# Reviewing a minibinder against an Acetobacteraceae phospholipase C

The starting design, an 89-residue minibinder, lay against an Acetobacteraceae phospholipase C, possibly a single domain of the enzyme. All structures and outcomes here were computed, and none was measured.

Target: MTSLFDFAQTNRQWEASLPRTDSYLADTRKSCTLPKPVVPARQTMPKQEAGQRPARALPYVLHANRLSHGALELANEGTQGAVLRIRDGYTARHYTLAAGQRLSVPLEAKAGQPLTVHGPNGFFRAFYGQDLPECRLRYDPAQSSVFLSLLHAGQAPRMLRIEDGYTHARHTVTVPPDAETATSWLLAASDNWYDLAVYDAHDGTLLMQFAGHMENGKPSRTDPHMGR

Starting design: GYSLYNLSVEVTDLDTGRRYATPTPLLFALDEPGSPPQFQRVKVQDENGDTIRVWIMVYLDADGRIVVEAYSEDGRRLRARLIKAERLN

Predicted starting complex, target first:
């Protein structure tokens, strides 16, 4: 279990108390409840792709996380129901998740077949193979970011390479045994669209994929990769 | 490319003055400046063997220097300091 977003808010409060307090001046009206983005994260590149257009905020906050013991944890933290389609090899199942509903789905995965989850507005998860680190995606709309949290139960550190399909940023992540690791991804430059592919850094095997749109209750833009 | 490091980190609890350190080095791969930060949830230990669990955040600043920060799970105010960085590759 991690409360990394809560920790980041707590430690930004600590960082603000250091000798550089006069240089960070927060927006006191808005920032009283929300921290500033973390300074060490890359600043967004505010370019809009040709062909994008405004889109209304959608009522979905969806999760599909594969747990280490072969279950798929589904959640809808949004305000309206959503349908997730789970494909496990050659069979597909549909799950309707009411607002606030969580489900744990036991996996019947066969060797050599991917497990995929499709939902509305580009929501997509994929898990390739059987011996995967546990990986969870967590939204932080206040900072226009997502976190991937990783846990590996093996005896040696595992090295992963993660790439965002919108920004092409690449990041090598070390996941030590029995220590939870997390990495953050800024989404403002892609209008809160994300497409994170997780590879084994040693042999380049695609292990997992997390794609979709992070909703913050405000208007946004359509997927820049529509029609690609 | 990336640089692989063993990092030794000191963590100070700013409310009590107690100092903690990583009992074994932390293994981090560091890409170029501007890459997303990485976090590891670790136990750090003081001189008496007492431990706290913290998140250590690591990244490269614009000049390529390793920056470490510490975050508590229980509201403590923490300061991190890099004691040693050993490049492995």

The binder's third and fourth strands ran along the target's H171–P176 stretch, while binder F39 and R41 paired backbones with target A182 and E180. Binder Y2 and L4 covered target M159, and binder W55 and Y71 reached the target's N-terminal helix.

Each step mutated the parent, meaning the best design so far. Mutations always refer to the binder.

## 1. F39M, R77E

F39, on the fourth strand, touched target L4, F147 and A182. Loop residue R77 had no lasting contact.

Predicted affinity rose, and this became the parent. M39 kept the backbone pairing and met target F5, F7, T10 and A182, while E77 stayed free. As the binder shifted, its Q38 traded a hydrogen bond to target H171 for one to the T174 backbone. Flexible methionine may have allowed this, though neither mutation was tested alone.

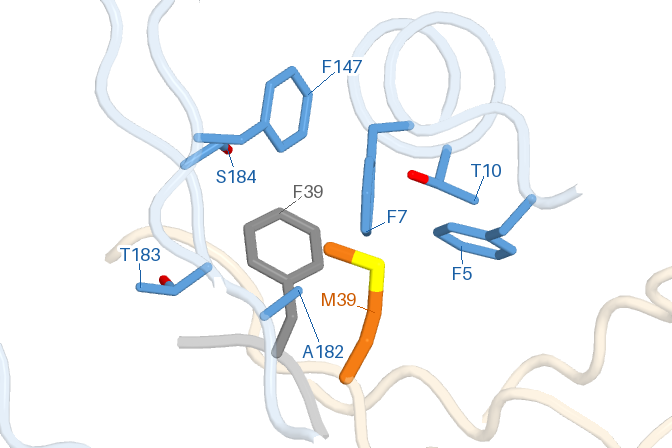
F39M near target F5, F7, T10 and A182, with the old side chain gray, the new one orange and target residues blue. Throughout, dashed lines are the polar contacts of just the one model drawn; the description keeps to bonds found in a majority of the models.

## 2. Q38M, Y59I

Q38 hydrogen-bonded to the backbone of target T172 and T174. Y59, on the fifth strand, rested against target W14 and S17.

The variant was predicted to bind far more weakly and was dropped. M38 retained only contact with target V173, and I59 merely grazed target W14. Losing the amide's hydrogen bonds and losing the aromatic surface probably both mattered.

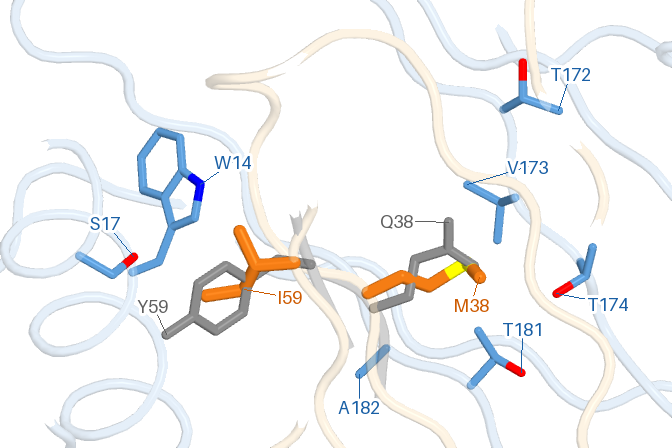
Q38M and Y59I with target W14, S17 and T172–T174.

## 3. A29G, S35D

A29, on the third strand, touched target T172. The loop backbone at S35 bonded to target W14.

This pair ranked worse, so the parent stayed. G29 made a backbone bond to target T174 and D35 met target H171, but binder D31 lost its packing against target H171 and T172. Removing alanine's methyl may have loosened the strand's fit.

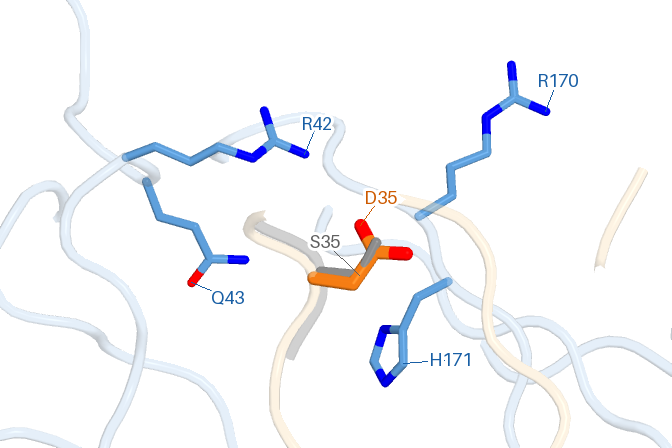
S35D near target R170 and H171, with the old binder overlaid on the new pose.

## 4. L4V, R41I

The binder's first-strand L4 covered target M159, and fourth-strand R41 paired backbones with target E180.

Predicted affinity fell sharply, and neither mutation was kept. Both contacts survived, with I41 also leaning on target E180. However, the binder moved, and its L27 and Q40 lost hydrogen bonds to target T174, although its A29 gained one. Removing a positive charge beside a glutamate may have contributed.

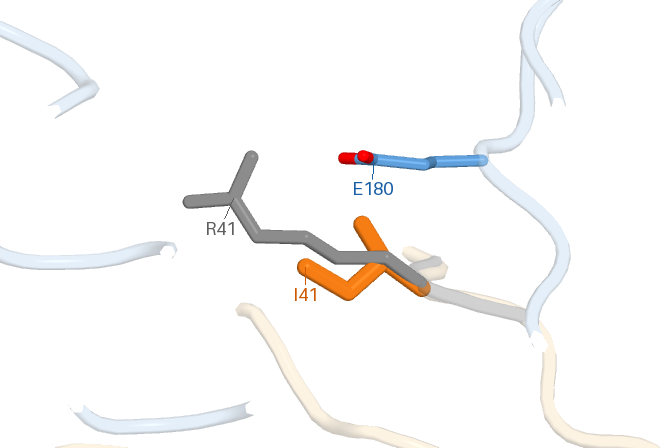
R41I beside target E180, with the old binder overlaid on the new pose.

## 5. D31N, R41K, M57Q, E77R

Third-strand D31 touched target H171 and hydrogen-bonded to target T172. R41 paired with target E180, fifth-strand M57 touched target T10, and E77 was free.

Predicted affinity was higher, and all four were carried forward. N31 kept the bond to the target's T172 backbone, K41 kept the pairing, and R77 made no lasting contact. Q57 added hydrogen bonds to target T10, a plausible but unisolated source of the gain.

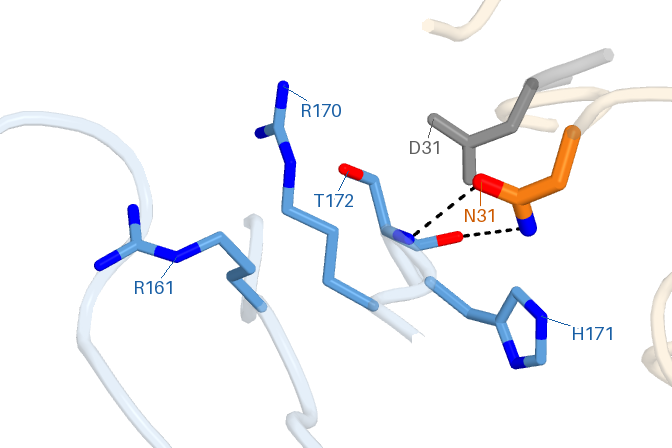
D31N with target R161, H171 and T172.

## 6. P36Q, P37Q

Both loop prolines touched target W14. P36 also met target H171 and S184, and P37's backbone bonded to target T183.

The design ranked worse and was set aside. Q36 met target H171 and W185, and Q37 added backbone pairing with target S184. Yet the W14 contacts vanished, as did binder Q38's bond to target T174. The rigid prolines probably helped position the neighboring strand.

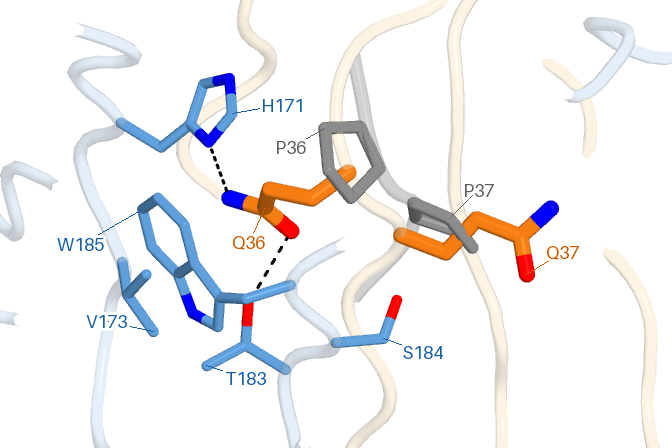
P36Q and P37Q near target H171 and T183–W185, with the old binder overlaid on the new pose.

## 7. E32L, E69R

Loop residue E32 had no stable partner, while sixth-strand E69 lay against target Q13.

Predicted affinity was lower, leaving the parent unchanged. L32 found no partner, and R69 only brushed target Q13 and W14. Binder Y71 engaged that glutamine, but binder P37 and Q57 lost hydrogen bonds to target T183 and T10. The longer, oppositely charged arginine may have disturbed the fit.

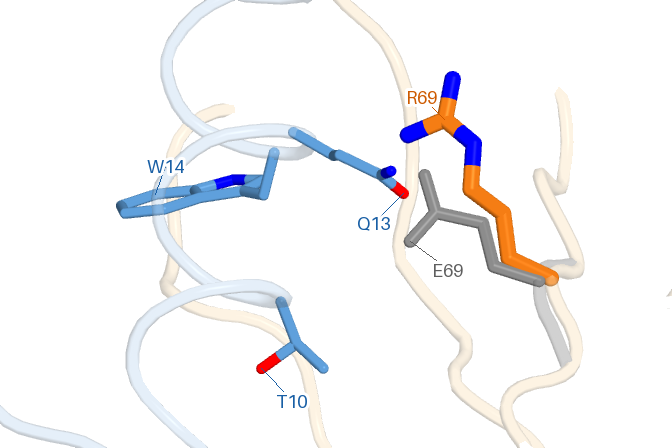
E69R near target T10, Q13 and W14.

## 8. E32D, P36V

E32 was still free, and P36 touched target W14, H171 and S184.

This variant ranked far worse and was discarded. The binder adopted a different pose, with D32 unengaged and V36 touching target H171 and S184 but not W14. Since aspartate preserved the charge, loss of proline's backbone constraint seemed the likelier cause.

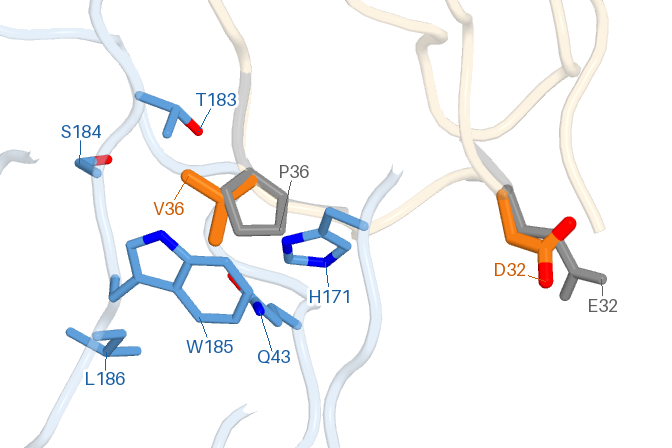
P36V and E32D with target H171 and T183–W185, the old binder overlaid on the new pose.

## 9. A29S, Q38K, Q57L, A62M

A29 touched target T172, Q38 bonded to the backbone of target T172 and T174, and Q57 bonded to target T10. Loop residue A62 skimmed target S17.

Predicted affinity dropped steeply, and the parent stood. S29 hydrogen-bonded to target T172 and T174, while L57 and M62 reached target W14 and R20. K38 kept the T172 bond but lost the one to T174. Unlike glutamine, lysine's side chain cannot accept hydrogen bonds, which may explain part of the loss.

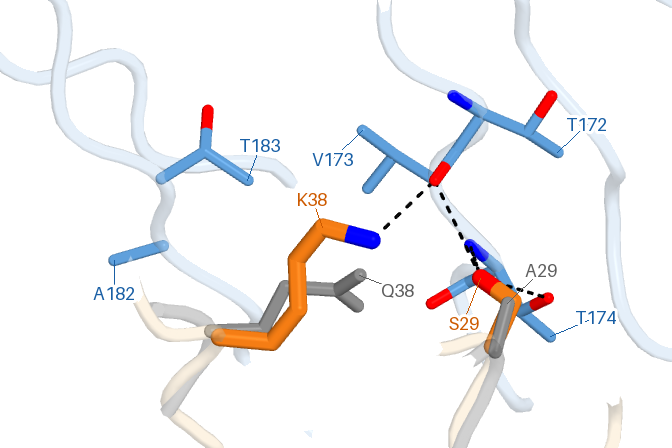
Q38K and A29S near target T172–T174 and T183, with the old binder overlaid on the new pose.

## 10. P37L, E73L

P37 touched target W14 and bonded to target T183. Loop residue E73 hydrogen-bonded to target S3 and touched F5.

The pair was predicted to bind more weakly and was not kept. L37 added backbone pairing with target S184, but the loop left target W14, and L73 lost the glutamate's contacts. A new salt bridge from binder K41 to target E180 apparently did not compensate.

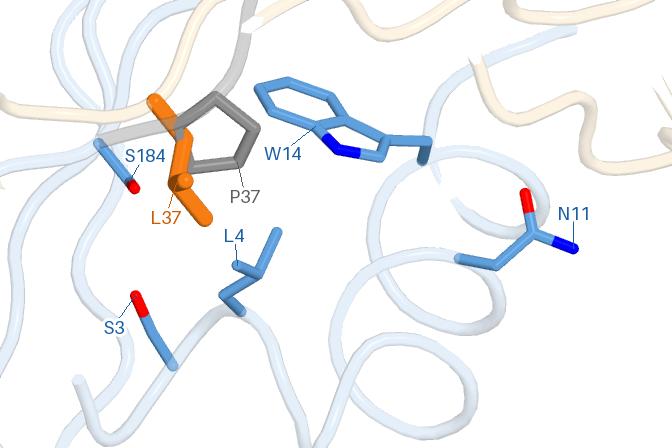
P37L near target N11, W14 and S184.

## 11. M39F, Y71A

M39 touched target F7, T10 and A182. Y71, on the sixth strand, lay against target F5 and T10.

Predicted affinity rose, making this the new parent. F39 met target L4, F7 and A182, and binder A71 and Q57 also reached target L4. Binder W55 gained target A8, although binder S35 and P36 left target W14. Phenylalanine had been replaced in step 1's improvement, so its return may have depended on room freed by removing the tyrosine.

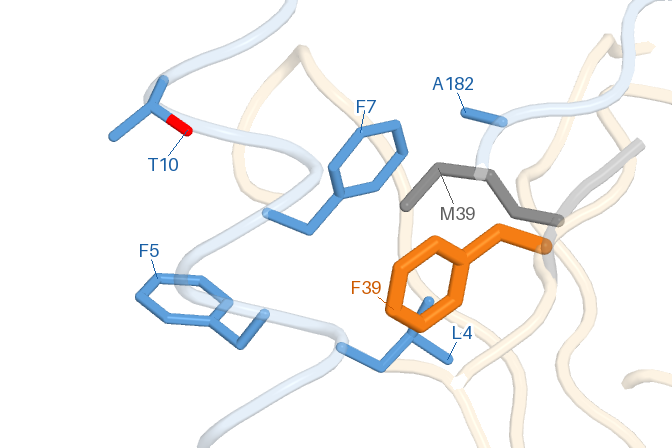
M39F among target L4, F5, F7, T10 and A182.

## 12. Y2F, S35N, E69Q, A70R

First-strand Y2 covered target M159 and T172. S35 lightly touched target H171, while sixth-strand E69 and A70 skimmed target L4.

The result ranked far worse and was dropped. The prediction gave no reliable binding arrangement, so new contacts could not be assigned. Crowding by arginine was one possible cause among several.

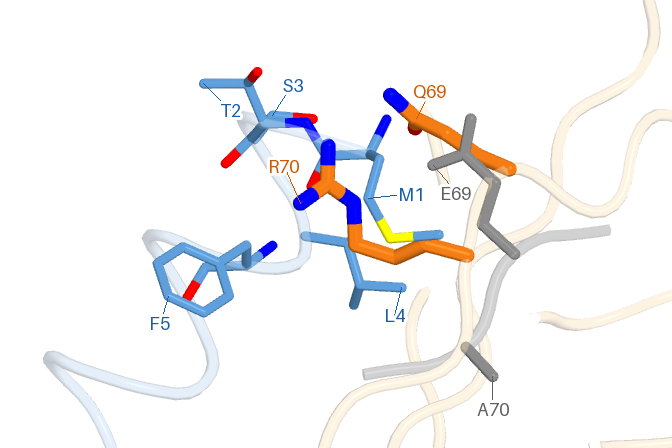
A70R and E69Q near target M1–F5, with the variant overlaid on the earlier design's pose.

## 13. L14P, K84S

Neither L14, in a loop, nor K84, on the seventh strand, had lasting contact with the target.

The variant was predicted to bind more tightly and became the parent. Both new residues stayed off the interface. Binder E69 and A71 gained target F5, while binder E73 lost target A8, N11 and R12. These contacts did not explain the gain, which may have been indirect.

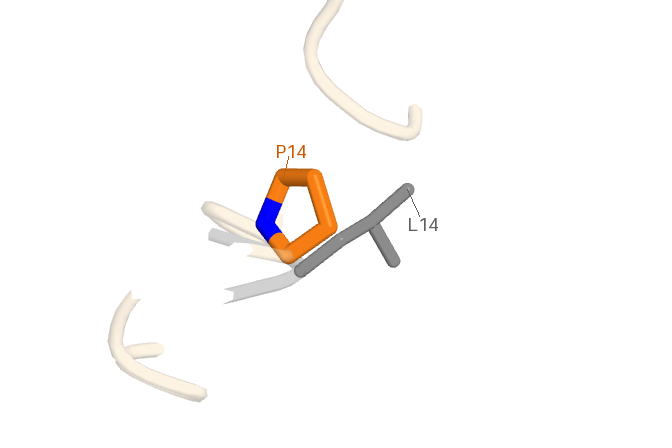
L14P, with no target residue close enough to draw.

## 14. Q38H, D74E

Q38 bonded to the backbone of target T172 and T174, and to T174's side chain. Loop residue D74 brushed target A8, Q9 and R12.

Predicted affinity was far lower, so the parent remained. H38 bonded to target H171 instead, and E74 only skimmed target Q9. The ring apparently could not reproduce glutamine's bridge along the target strand.

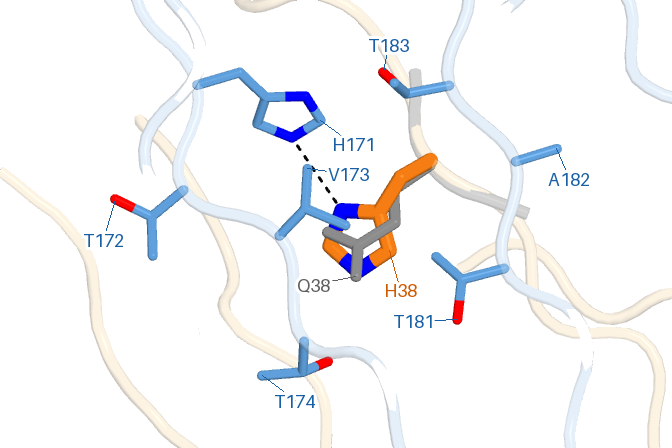
Q38H beside target H171–T174 and T183.

## 15. P37G, R77Y

P37 touched target M1 and bonded to target T183. R77 lay against target F5.

This design ranked far worse and was discarded. Y77 kept the F5 contact, but G37 lost the T183 bond, and binder Q38 lost its bonds to target T174. Glycine probably made the loop too flexible.

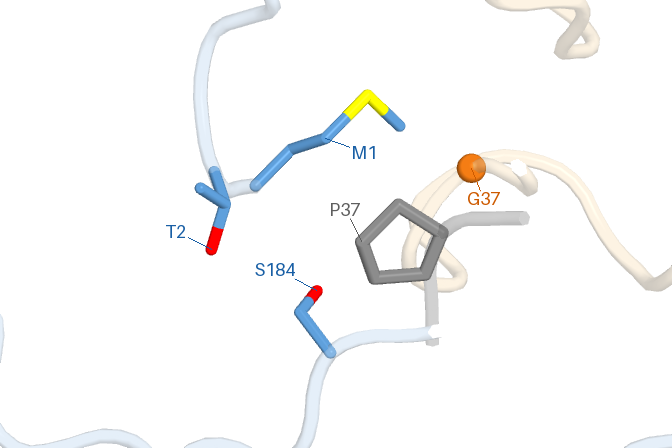
P37G near target M1, T2 and S184.

## The resulting design

The step 13 design was the best overall. It ranked far better than the start and had a confidently predicted interface. Its net mutations were L14P, D31N, R41K, M57Q, Y71A and K84S.

Final sequence: GYSLYNLSVEVTDPDTGRRYATPTPLLFALNEPGSPPQFQKVKVQDENGDTIRVWIQVYLDADGRIVVEAASEDGRRLRARLISAERLN

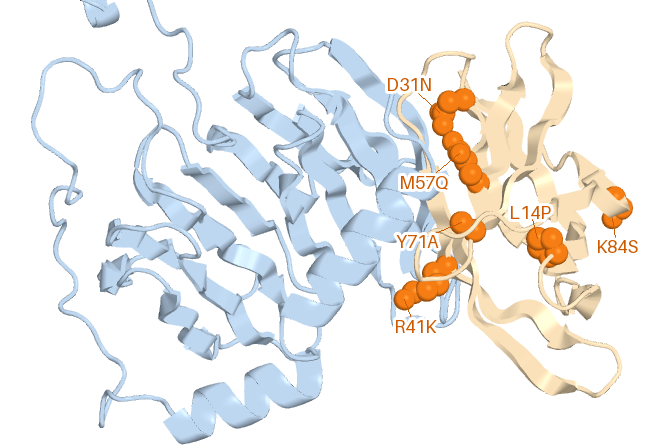
The final complex, with the target pale blue, the binder pale orange and side chains differing from the start as orange spheres.

## What the predictions favor

Because mutations came in groups, preferences at single positions remained inferences. The predictions favored hydrogen bonding along target T172–T174, through glutamine at binder 38, supported by N31 and Q40. Every variant replacing Q38 ranked far worse, and every variant replacing binder P36 or P37 also lost ground.

Binder positions 39 and 41 supplied backbone pairing with target A182 and E180. Position 39 suited a large hydrophobic side chain, finally phenylalanine alongside a small A71, with binder W55 also covering the target's N-terminal helix. Position 41 suited a positive charge, its lysine forming salt bridges with target E15 and E180. The best design also kept binder Y2 and L4 over target M159, and small A29 against target T172.

The predictions argued against loosening the proline loop, replacing the Q38 amide, or adding peripheral contacts at the expense of hydrogen bonds to target T174.